The target, methionine--tRNA ligase from Bacillota (possibly a single domain of it): MNEDIKIEPISEEFVDFETFSKSDFRVVKIKDCVAVPKSTKLLQFTLDDGTENERTILSGIHAYYEPEDLIGKNVIAILNLPPRKMMGIDSCGMLLSAVYNVGEEEKLHLMIVDENIPAGAKLY

The starting binder, a nanobody: QLQLVESGGGLVQAGGSLRLSCTASGSTISMGWFRQGPGKEREFVAVINVIRGSTYYVDSVKGRFTISRDNAKNTLYLQMNSLKSEDTAVYYCAADASFSDPITYWGKGTRVTVSS

Modelled complex:
């Protein structure tokens, strides 16, 4: 039943380790999640990033998740993207998802990780 | 490129009903209705998540409008009951085709006029 799985090919371009190391990937905890009222696809996340400040990220994954099912989950984010204003809200980072196809149907999984990992733990 | 075609607009008396339809040329993961009244900015009306079936409405239409979808036909509906003059607008269908395609696609719109 899974014989029609299609995965994007791995990039043939190398990135050097110094460039890769500039990306700040962390485990973050979802403290709150709400649908963005004027959007067909955006969820607004309030995240614990291990600091004393809450972090806001918007993500277009509402088609795949109910907000209430995500609260309390640990997820992976890149935190050092420049802030981007989306629907009047500053989005400070990007949540990581894995995407593939089964036939013509796109599948998406948010990268949910072990609940025991402290918020702010860095990925290497 | 996803194409969206709306239909079902027209002239209706206040208190009346209309049903709008929107047919998509391909697969979608979410579909919704927006509207733009005379001299106003486009505003959100309703959305349905195609995968999970969840629906969301702007407060001003709750209890009067129902969004639904026929998955076999790739067709979105908006049932509009108890229409008010303030519902007069061009109604636009919007859809997202997939997560990997960041573009939201829009139809050309269908006009609804509510007369007193």
């Amino acid at each position: 039943m899974n014989e029609d799985i299609k995965i994007e090919p791995i990039s043939e371009e190398f990135v050097d380790f110094e460039t890769f190391s500039k990306s700040d990937f962390r485990v973050v905890k979802i403290k709150d999640c709400v649908a963005v009222p004027k959007s067909t696809k955006l969820l607004q996340f309030t995240l614990d990033d291990g600091t004393e400040n809450e972090r806001t990220i918007l993500s277009g994954i509402h088609a795949y998740y109910e907000p209430e099912d995500l609260i309390g989950k640990n997820v992976i984010a890149i935190l050092n993207l420049p802030p981007r204003k989306m629907m009047g809200i500053d989005s400070c980072g990007m949540l990581l998802s894995a995407v593939y196809n089964v036939g013509e149907e796109e599948k998406l999984h948010l990268m949910i990780v072990d609940e025991n990992i402290p918020a702010g733990a860095k990925l290497y | 490129q996803l194409q969206l075609v709306e239909s079902g607009g027209g002239l209706v008396q206040a208190g009346g009903s209309l049903r709008l339809s929107c047919t998509a040329s391909g697969s979608t993961i979410s579909m919704g209705w927006f509207r733009q009244g005379p001299g106003k900015e486009r505003e959100f009306v309703a959305v349905i998540n195609v995968i999970r079936g969840s629906t969301y409405y702007v407060d001003s239409v709750k209890g009067r409008f129902t969004i639904s979808r026929d998955n076999a036909k790739n067709t979105l509906y908006l049932q509009m009951n108890s229409l008010k003059s303030e519902d007069t607008a061009v109604y636009y269908c919007a859809a997202d085709a997939s997560f990997s395609d960041p573009i939201t696609y829009w139809g050309k719109g269908t006009r609804v006029t509510v007369s007193s």

The site ran from a target loop bearing Lys38, Thr40 and Lys41, across a partly helical stretch from Gly60 to Pro67, to the strand residues Val99, Glu106 and Leu108. Numbering is sequential along each chain and follows no antibody scheme. None of these binders was made or assayed; all structures and binding effects were computed.

## Trial 1: N49F

Once N49F was in the sequence, predicted affinity was far higher. Binder Asn49 had hydrogen-bonded to the backbone of target His62 and Ala63. Phenylalanine gave up those bonds but lay against both residues and reached target Thr40, suggesting that a ring spanning helix and loop suited this surface better than a small amide. This variant became the current lead.

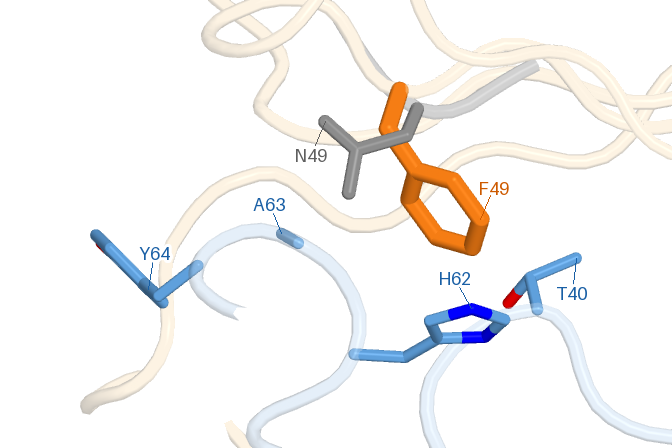
N49F, with the old side chain in gray, the new one in orange, and target Thr40, His62, Ala63 and Tyr64 in blue. Dashes in these pictures mark polar contacts in a single prediction; a bond that most other predictions lack is treated as absent in the text.

## Trial 2: D96V

For binding to the target, D96V was predicted to be detrimental. Binder Asp96 had formed a hydrogen bond with target Thr40 and a salt bridge with target Lys41. Valine, which can supply neither, hardly reached those residues. Losing this polar pairing probably explained the setback, and the substitution was dropped.

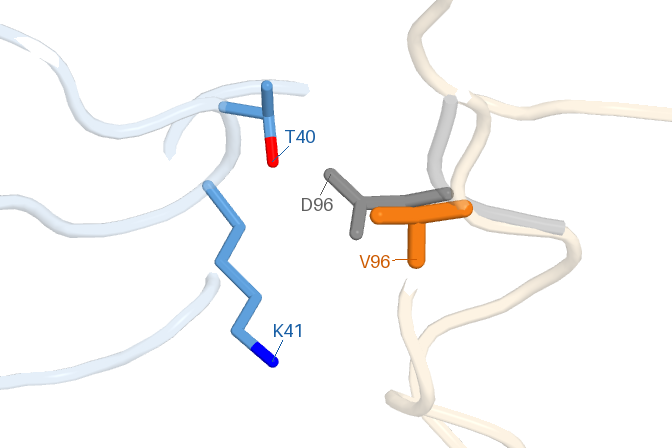
D96V beside target Thr40 and Lys41.

## Trial 3: R52K

Grafting R52K onto the current lead left its modelled grip about the same. Binder Arg52 had rested along target Ala63 to Glu66, forming a salt bridge with the glutamate. Lysine preserved that bridge and added hydrogen bonds to target His62 and the backbone of Tyr65, without evident benefit. Arginine stayed.

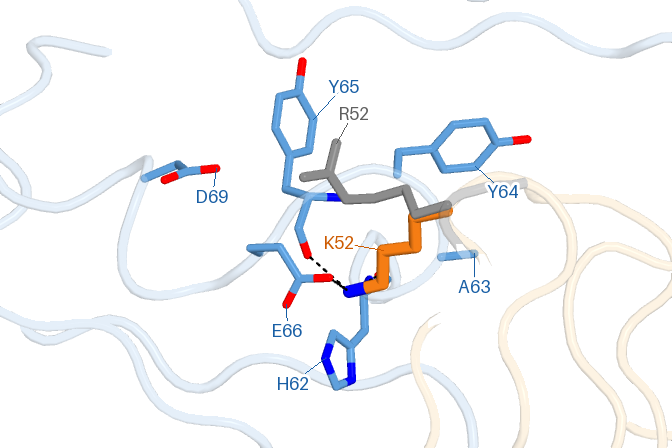
R52K beside target His62 through Glu66.

## Trial 4: S30I

Relative to the current lead, S30I seemed to disfavor complex formation in the model. The hydroxyl of binder Ser30 had bonded to the backbone of target Thr40. Isoleucine instead touched target Thr40, Lys41 and Ala63, while binder Asp96 also lost its hydrogen bond to Thr40. Added packing apparently could not repay those bonds, and serine was kept.

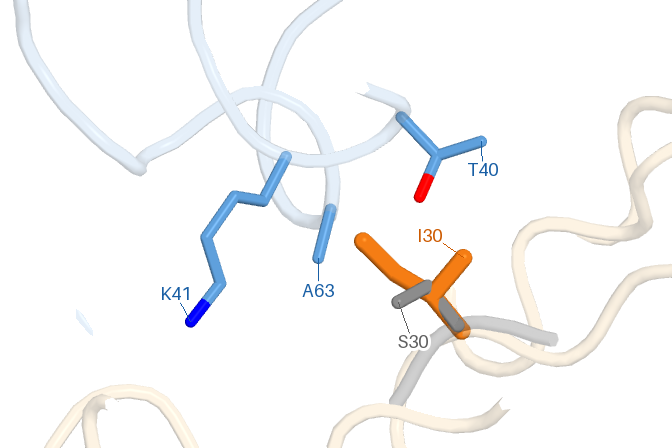
S30I beside target Thr40, Lys41 and Ala63.

## Trial 5: P102L

With P102L in place, computed affinity was lower, so proline remained. Binder residue 102 hydrogen-bonded to target Lys41 through its own backbone both before and after the substitution. The contacts therefore did not explain the decline.

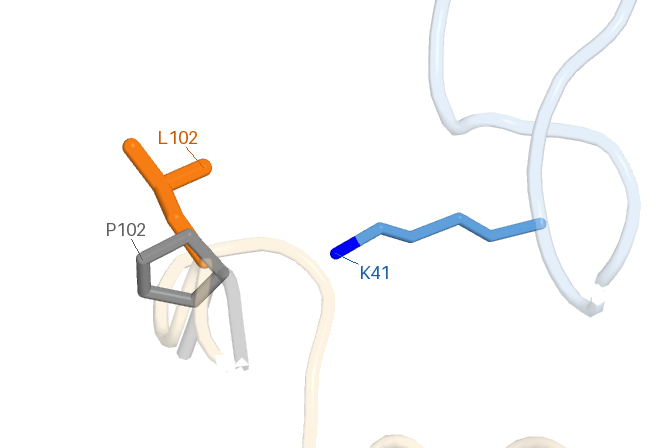
P102L beside target Lys41.

## Trial 6: A94T

For predicted binding, A94T was essentially neutral and was not adopted. Binder residue 94 only grazed target Thr40 as either alanine or threonine, so the added hydroxyl apparently found no partner across the interface. Contact with target Lys38 passed from binder Phe34 to Phe44.

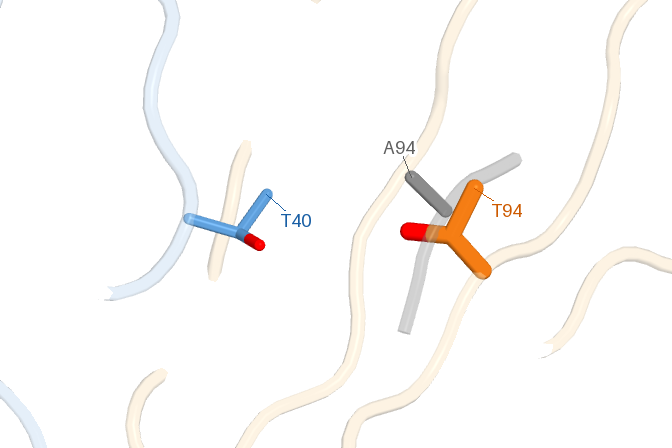
A94T beside target Thr40.

## Trial 7: R52Y

Adding R52Y to the current lead made little difference to its expected hold. Tyrosine lay against target Tyr64 and Glu66 without arginine's salt bridge, and binder Tyr56 lost its hydrogen bond to that glutamate. Binder Ile29 and Phe99 gained contact with target Tyr64, which may have compensated. The lead was unchanged.

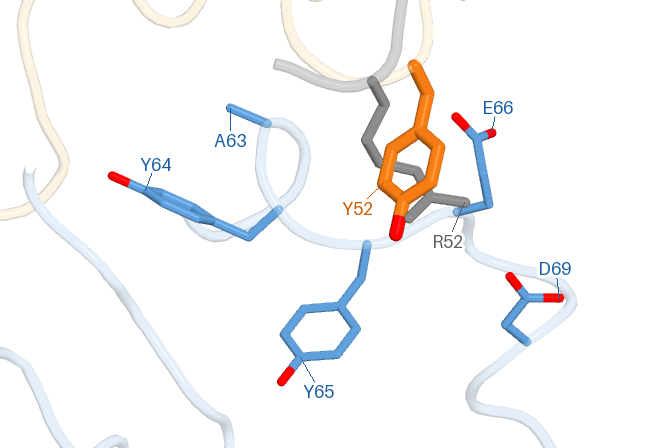
R52Y beside target Ala63 through Glu66.

## Trial 8: R52M

Compared with the current lead, R52M seemed to leave modelled complex formation unaffected and was set aside. Methionine lost the salt bridge but stretched along target His62 to Glu66. In this binder, packing by an uncharged side chain could apparently stand in for the charge pair.

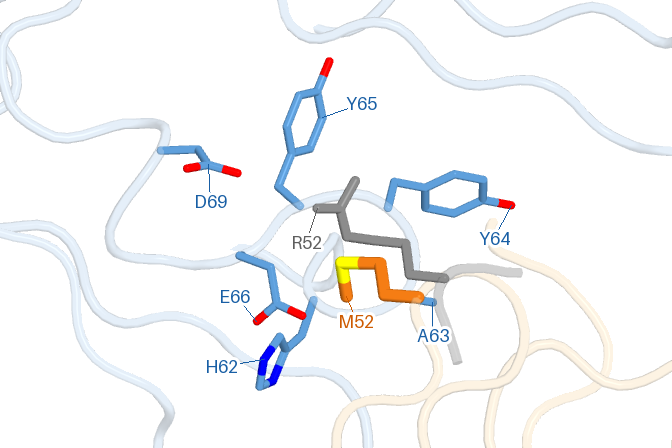
R52M beside target His62 through Glu66.

## Trial 9: S100N

Once S100N was introduced, predicted affinity fell. Binder Ser100 had hydrogen-bonded to target Glu106 through both backbone and side chain, whereas asparagine scarcely met it. The larger amide, although polar, probably could not reproduce that geometry. Serine was retained.

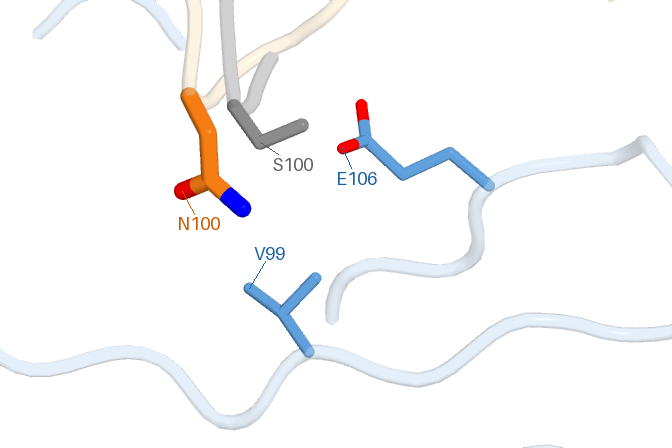
S100N beside target Val99 and Glu106.

## Trial 10: S100D

For computed binding, S100D was severely detrimental and was discarded. The variant could not be placed reliably on the target, so its contacts were unknown. Replacing the hydroxyl that had bonded to target Glu106 with a carboxylate plausibly turned an attraction into repulsion between negative charges.

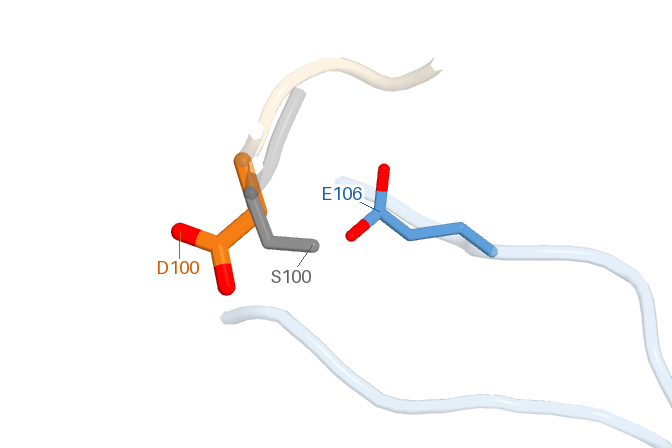
S100D laid onto the earlier design's pose, beside target Glu106.

## Trial 11: I103V

Grafting I103V onto the current lead hardly altered its predicted grip. Binder Ile103 made only glancing contact with target Lys41, as did the shorter valine, so trimming this side chain probably removed little from the interface. Isoleucine stayed.

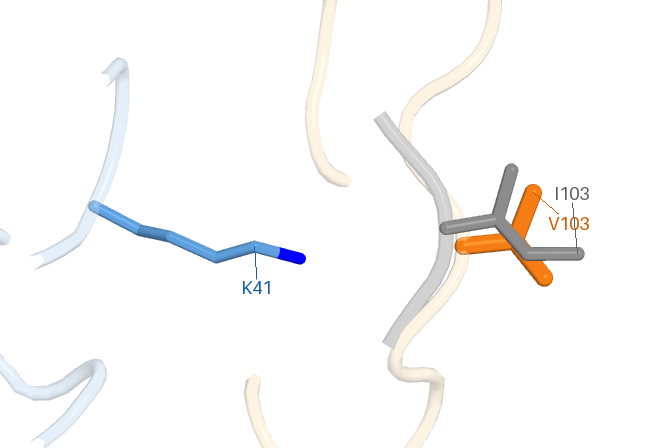
I103V beside target Lys41.

## Trial 12: D96L

Relative to the current lead, D96L was predicted to disfavor complex formation and was rejected. Leucine still leaned on target Lys41 but lacked aspartate's salt bridge to it and hydrogen bond to target Thr40. The backbone bond from binder Pro102 to that lysine also disappeared. Packing alone seemed insufficient here.

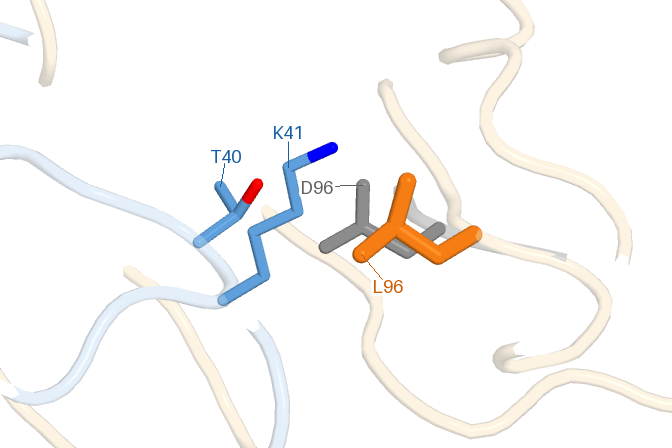
D96L beside target Thr40 and Lys41.

## Trial 13: D96W

With D96W in the sequence, expected affinity was far lower, and no trustworthy binding arrangement emerged. Tryptophan removed the carboxylate that had engaged target Thr40 and Lys41, and its bulk may also have crowded that loop. Aspartate was kept.

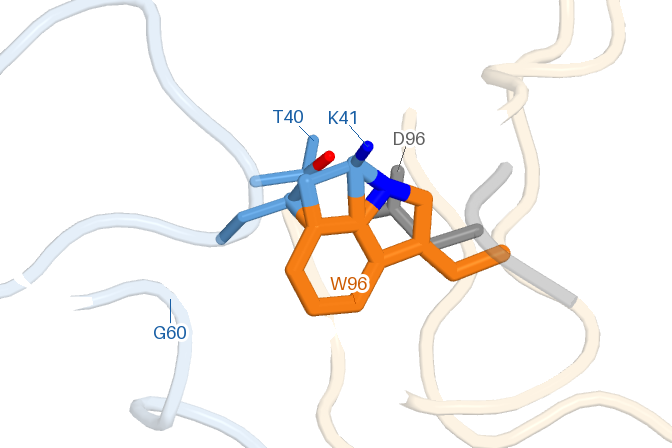
D96W with target Thr40, Lys41 and Gly60.

## Trial 14: I51P

For binding to the target, I51P was predicted to be beneficial. Binder Ile51 had touched target Tyr64; proline touched both Ala63 and Tyr64, and binder Ile29 also reached that tyrosine. Proline's constrained backbone may have settled this loop against the helix. The gain came despite lost hydrogen bonds from binder Ser54 to target Glu66 and from binder Ser100 to target Glu106. N49F/I51P became the current lead.

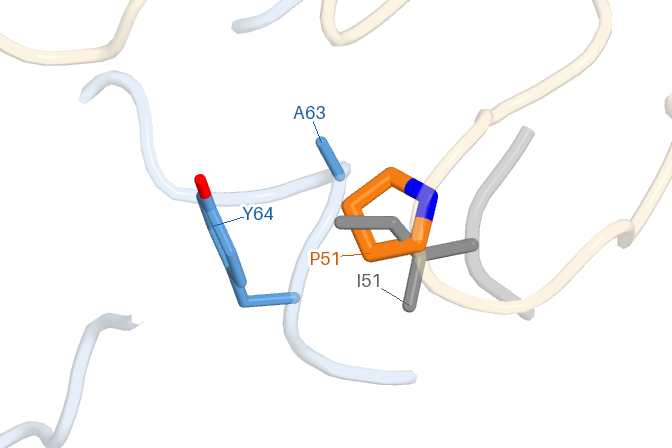
I51P beside target Ala63 and Tyr64.

## Trial 15: S54K

Adding S54K to the current lead left its computed hold much the same. Binder Ser54 now only brushed target Glu66. Lysine lay against that glutamate but formed no salt bridge, perhaps explaining why the opposite charge brought no gain. It was not carried forward.

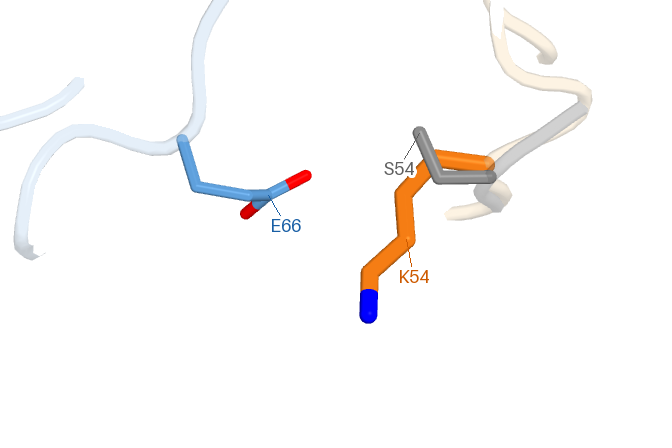
S54K beside target Glu66.

## Trial 16: P102R

Against the current lead, P102R appeared to leave modelled complex formation unaffected. Arginine preserved the backbone hydrogen bond to target Lys41, and binder Thr104 gained a bond to the same lysine. Proline thus seemed replaceable, despite the earlier result with leucine, but it stayed.

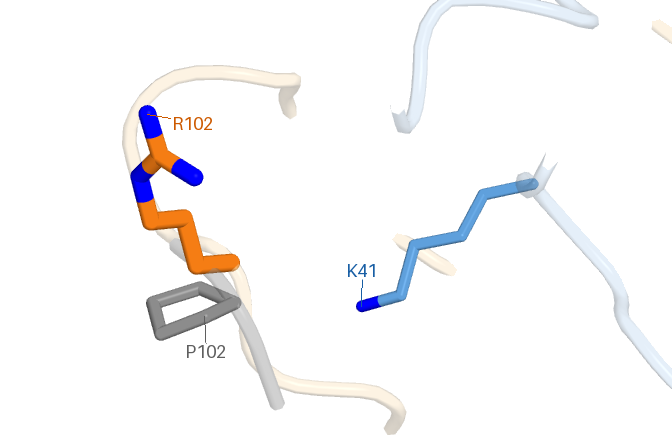
P102R beside target Lys41.

## Trial 17: R52Y

Once R52Y joined N49F/I51P, predicted affinity was far lower. In this lead, binder Arg52 had bonded to the backbone of target His62 and Ala63 as well as pairing with Glu66. Tyrosine engaged only target Tyr64, through packing and a bond to its backbone, while binder Ile29 lost contact with that residue. The same substitution had been neutral before I51P, suggesting that proline made the loop more dependent on arginine, which was kept.

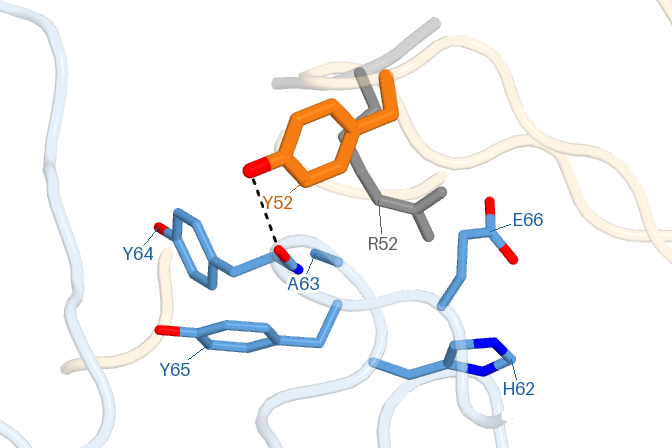
R52Y beside target His62 through Glu66.

## Trial 18: S100L

For modelled binding, S100L was beneficial. Binder Ser100 had already lost its hydrogen bonds to target Glu106, so replacing it probably cost less than when asparagine and aspartate were tried. Leucine only skimmed target Val99 and Glu106, however, leaving the gain unexplained by contacts. N49F/I51P/S100L became the current lead.

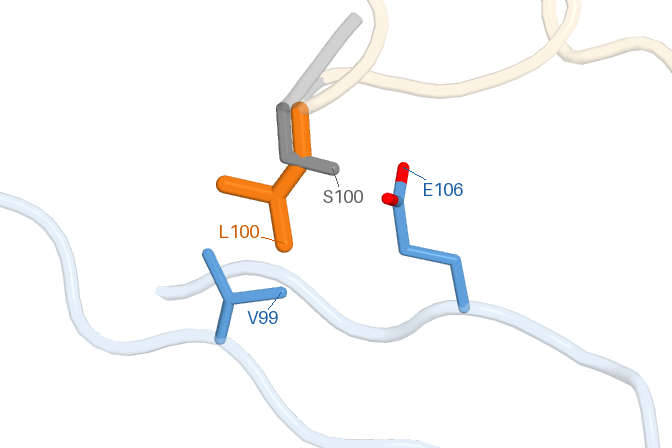
S100L beside target Val99 and Glu106.

## Trial 19: S54K

Grafting S54K onto this lead left its predicted grip essentially unchanged. Lysine again turned serine's marginal contact with target Glu66 into packing without a salt bridge, and it was not adopted.

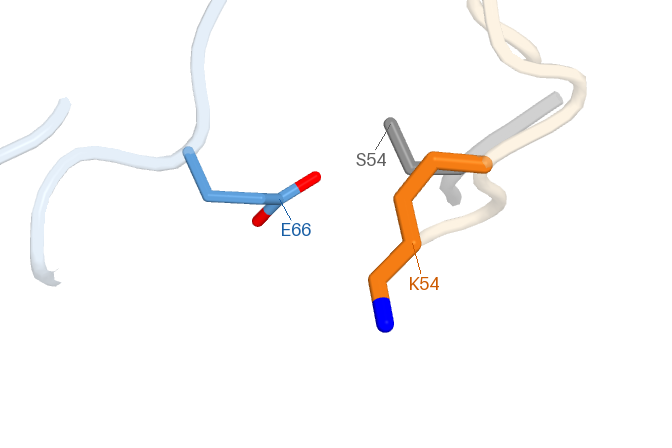
S54K beside target Glu66.

## The final design and what the target favored

The best design, N49F/I51P/S100L, had a confidently modelled interface and was predicted to bind far better than the starting nanobody.

Its sequence: QLQLVESGGGLVQAGGSLRLSCTASGSTISMGWFRQGPGKEREFVAVIFVPRGSTYYVDSVKGRFTISRDNAKNTLYLQMNSLKSEDTAVYYCAADASFLDPITYWGKGTRVTVSS

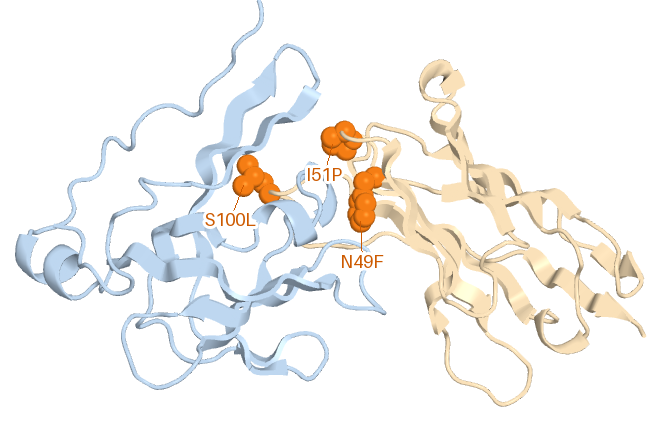
The final complex, with the target pale blue, the binder pale orange and the N49F/I51P/S100L side chains as orange spheres.

The predictions favored nonpolar packing around target His62, Ala63 and Tyr64, supplied by an aromatic ring at binder position 49, proline at 51 and isoleucine at 29. Beside them, binder Arg52 and Tyr56 offered a positive charge and a hydrogen bond to target Glu66. Binder Phe99 covered target Gly60, Ile61, Val99 and Leu108, and binder Phe34 met target Lys38 and Thr40, though binder positions 29, 34, 56 and 99 were never varied.

At target Thr40 and Lys41, the predictions favored polar partners: a small hydroxyl at binder position 30, a carboxylate at 96 and a backbone hydrogen bond from 102. They argued against hydrophobic replacements at 30 or 96, leucine at 102, and tyrosine at 52 once Pro51 was present. At binder position 100, asparagine and especially aspartate were disfavored while serine bonded to target Glu106, whereas leucine was favored in a lead that had already lost those bonds.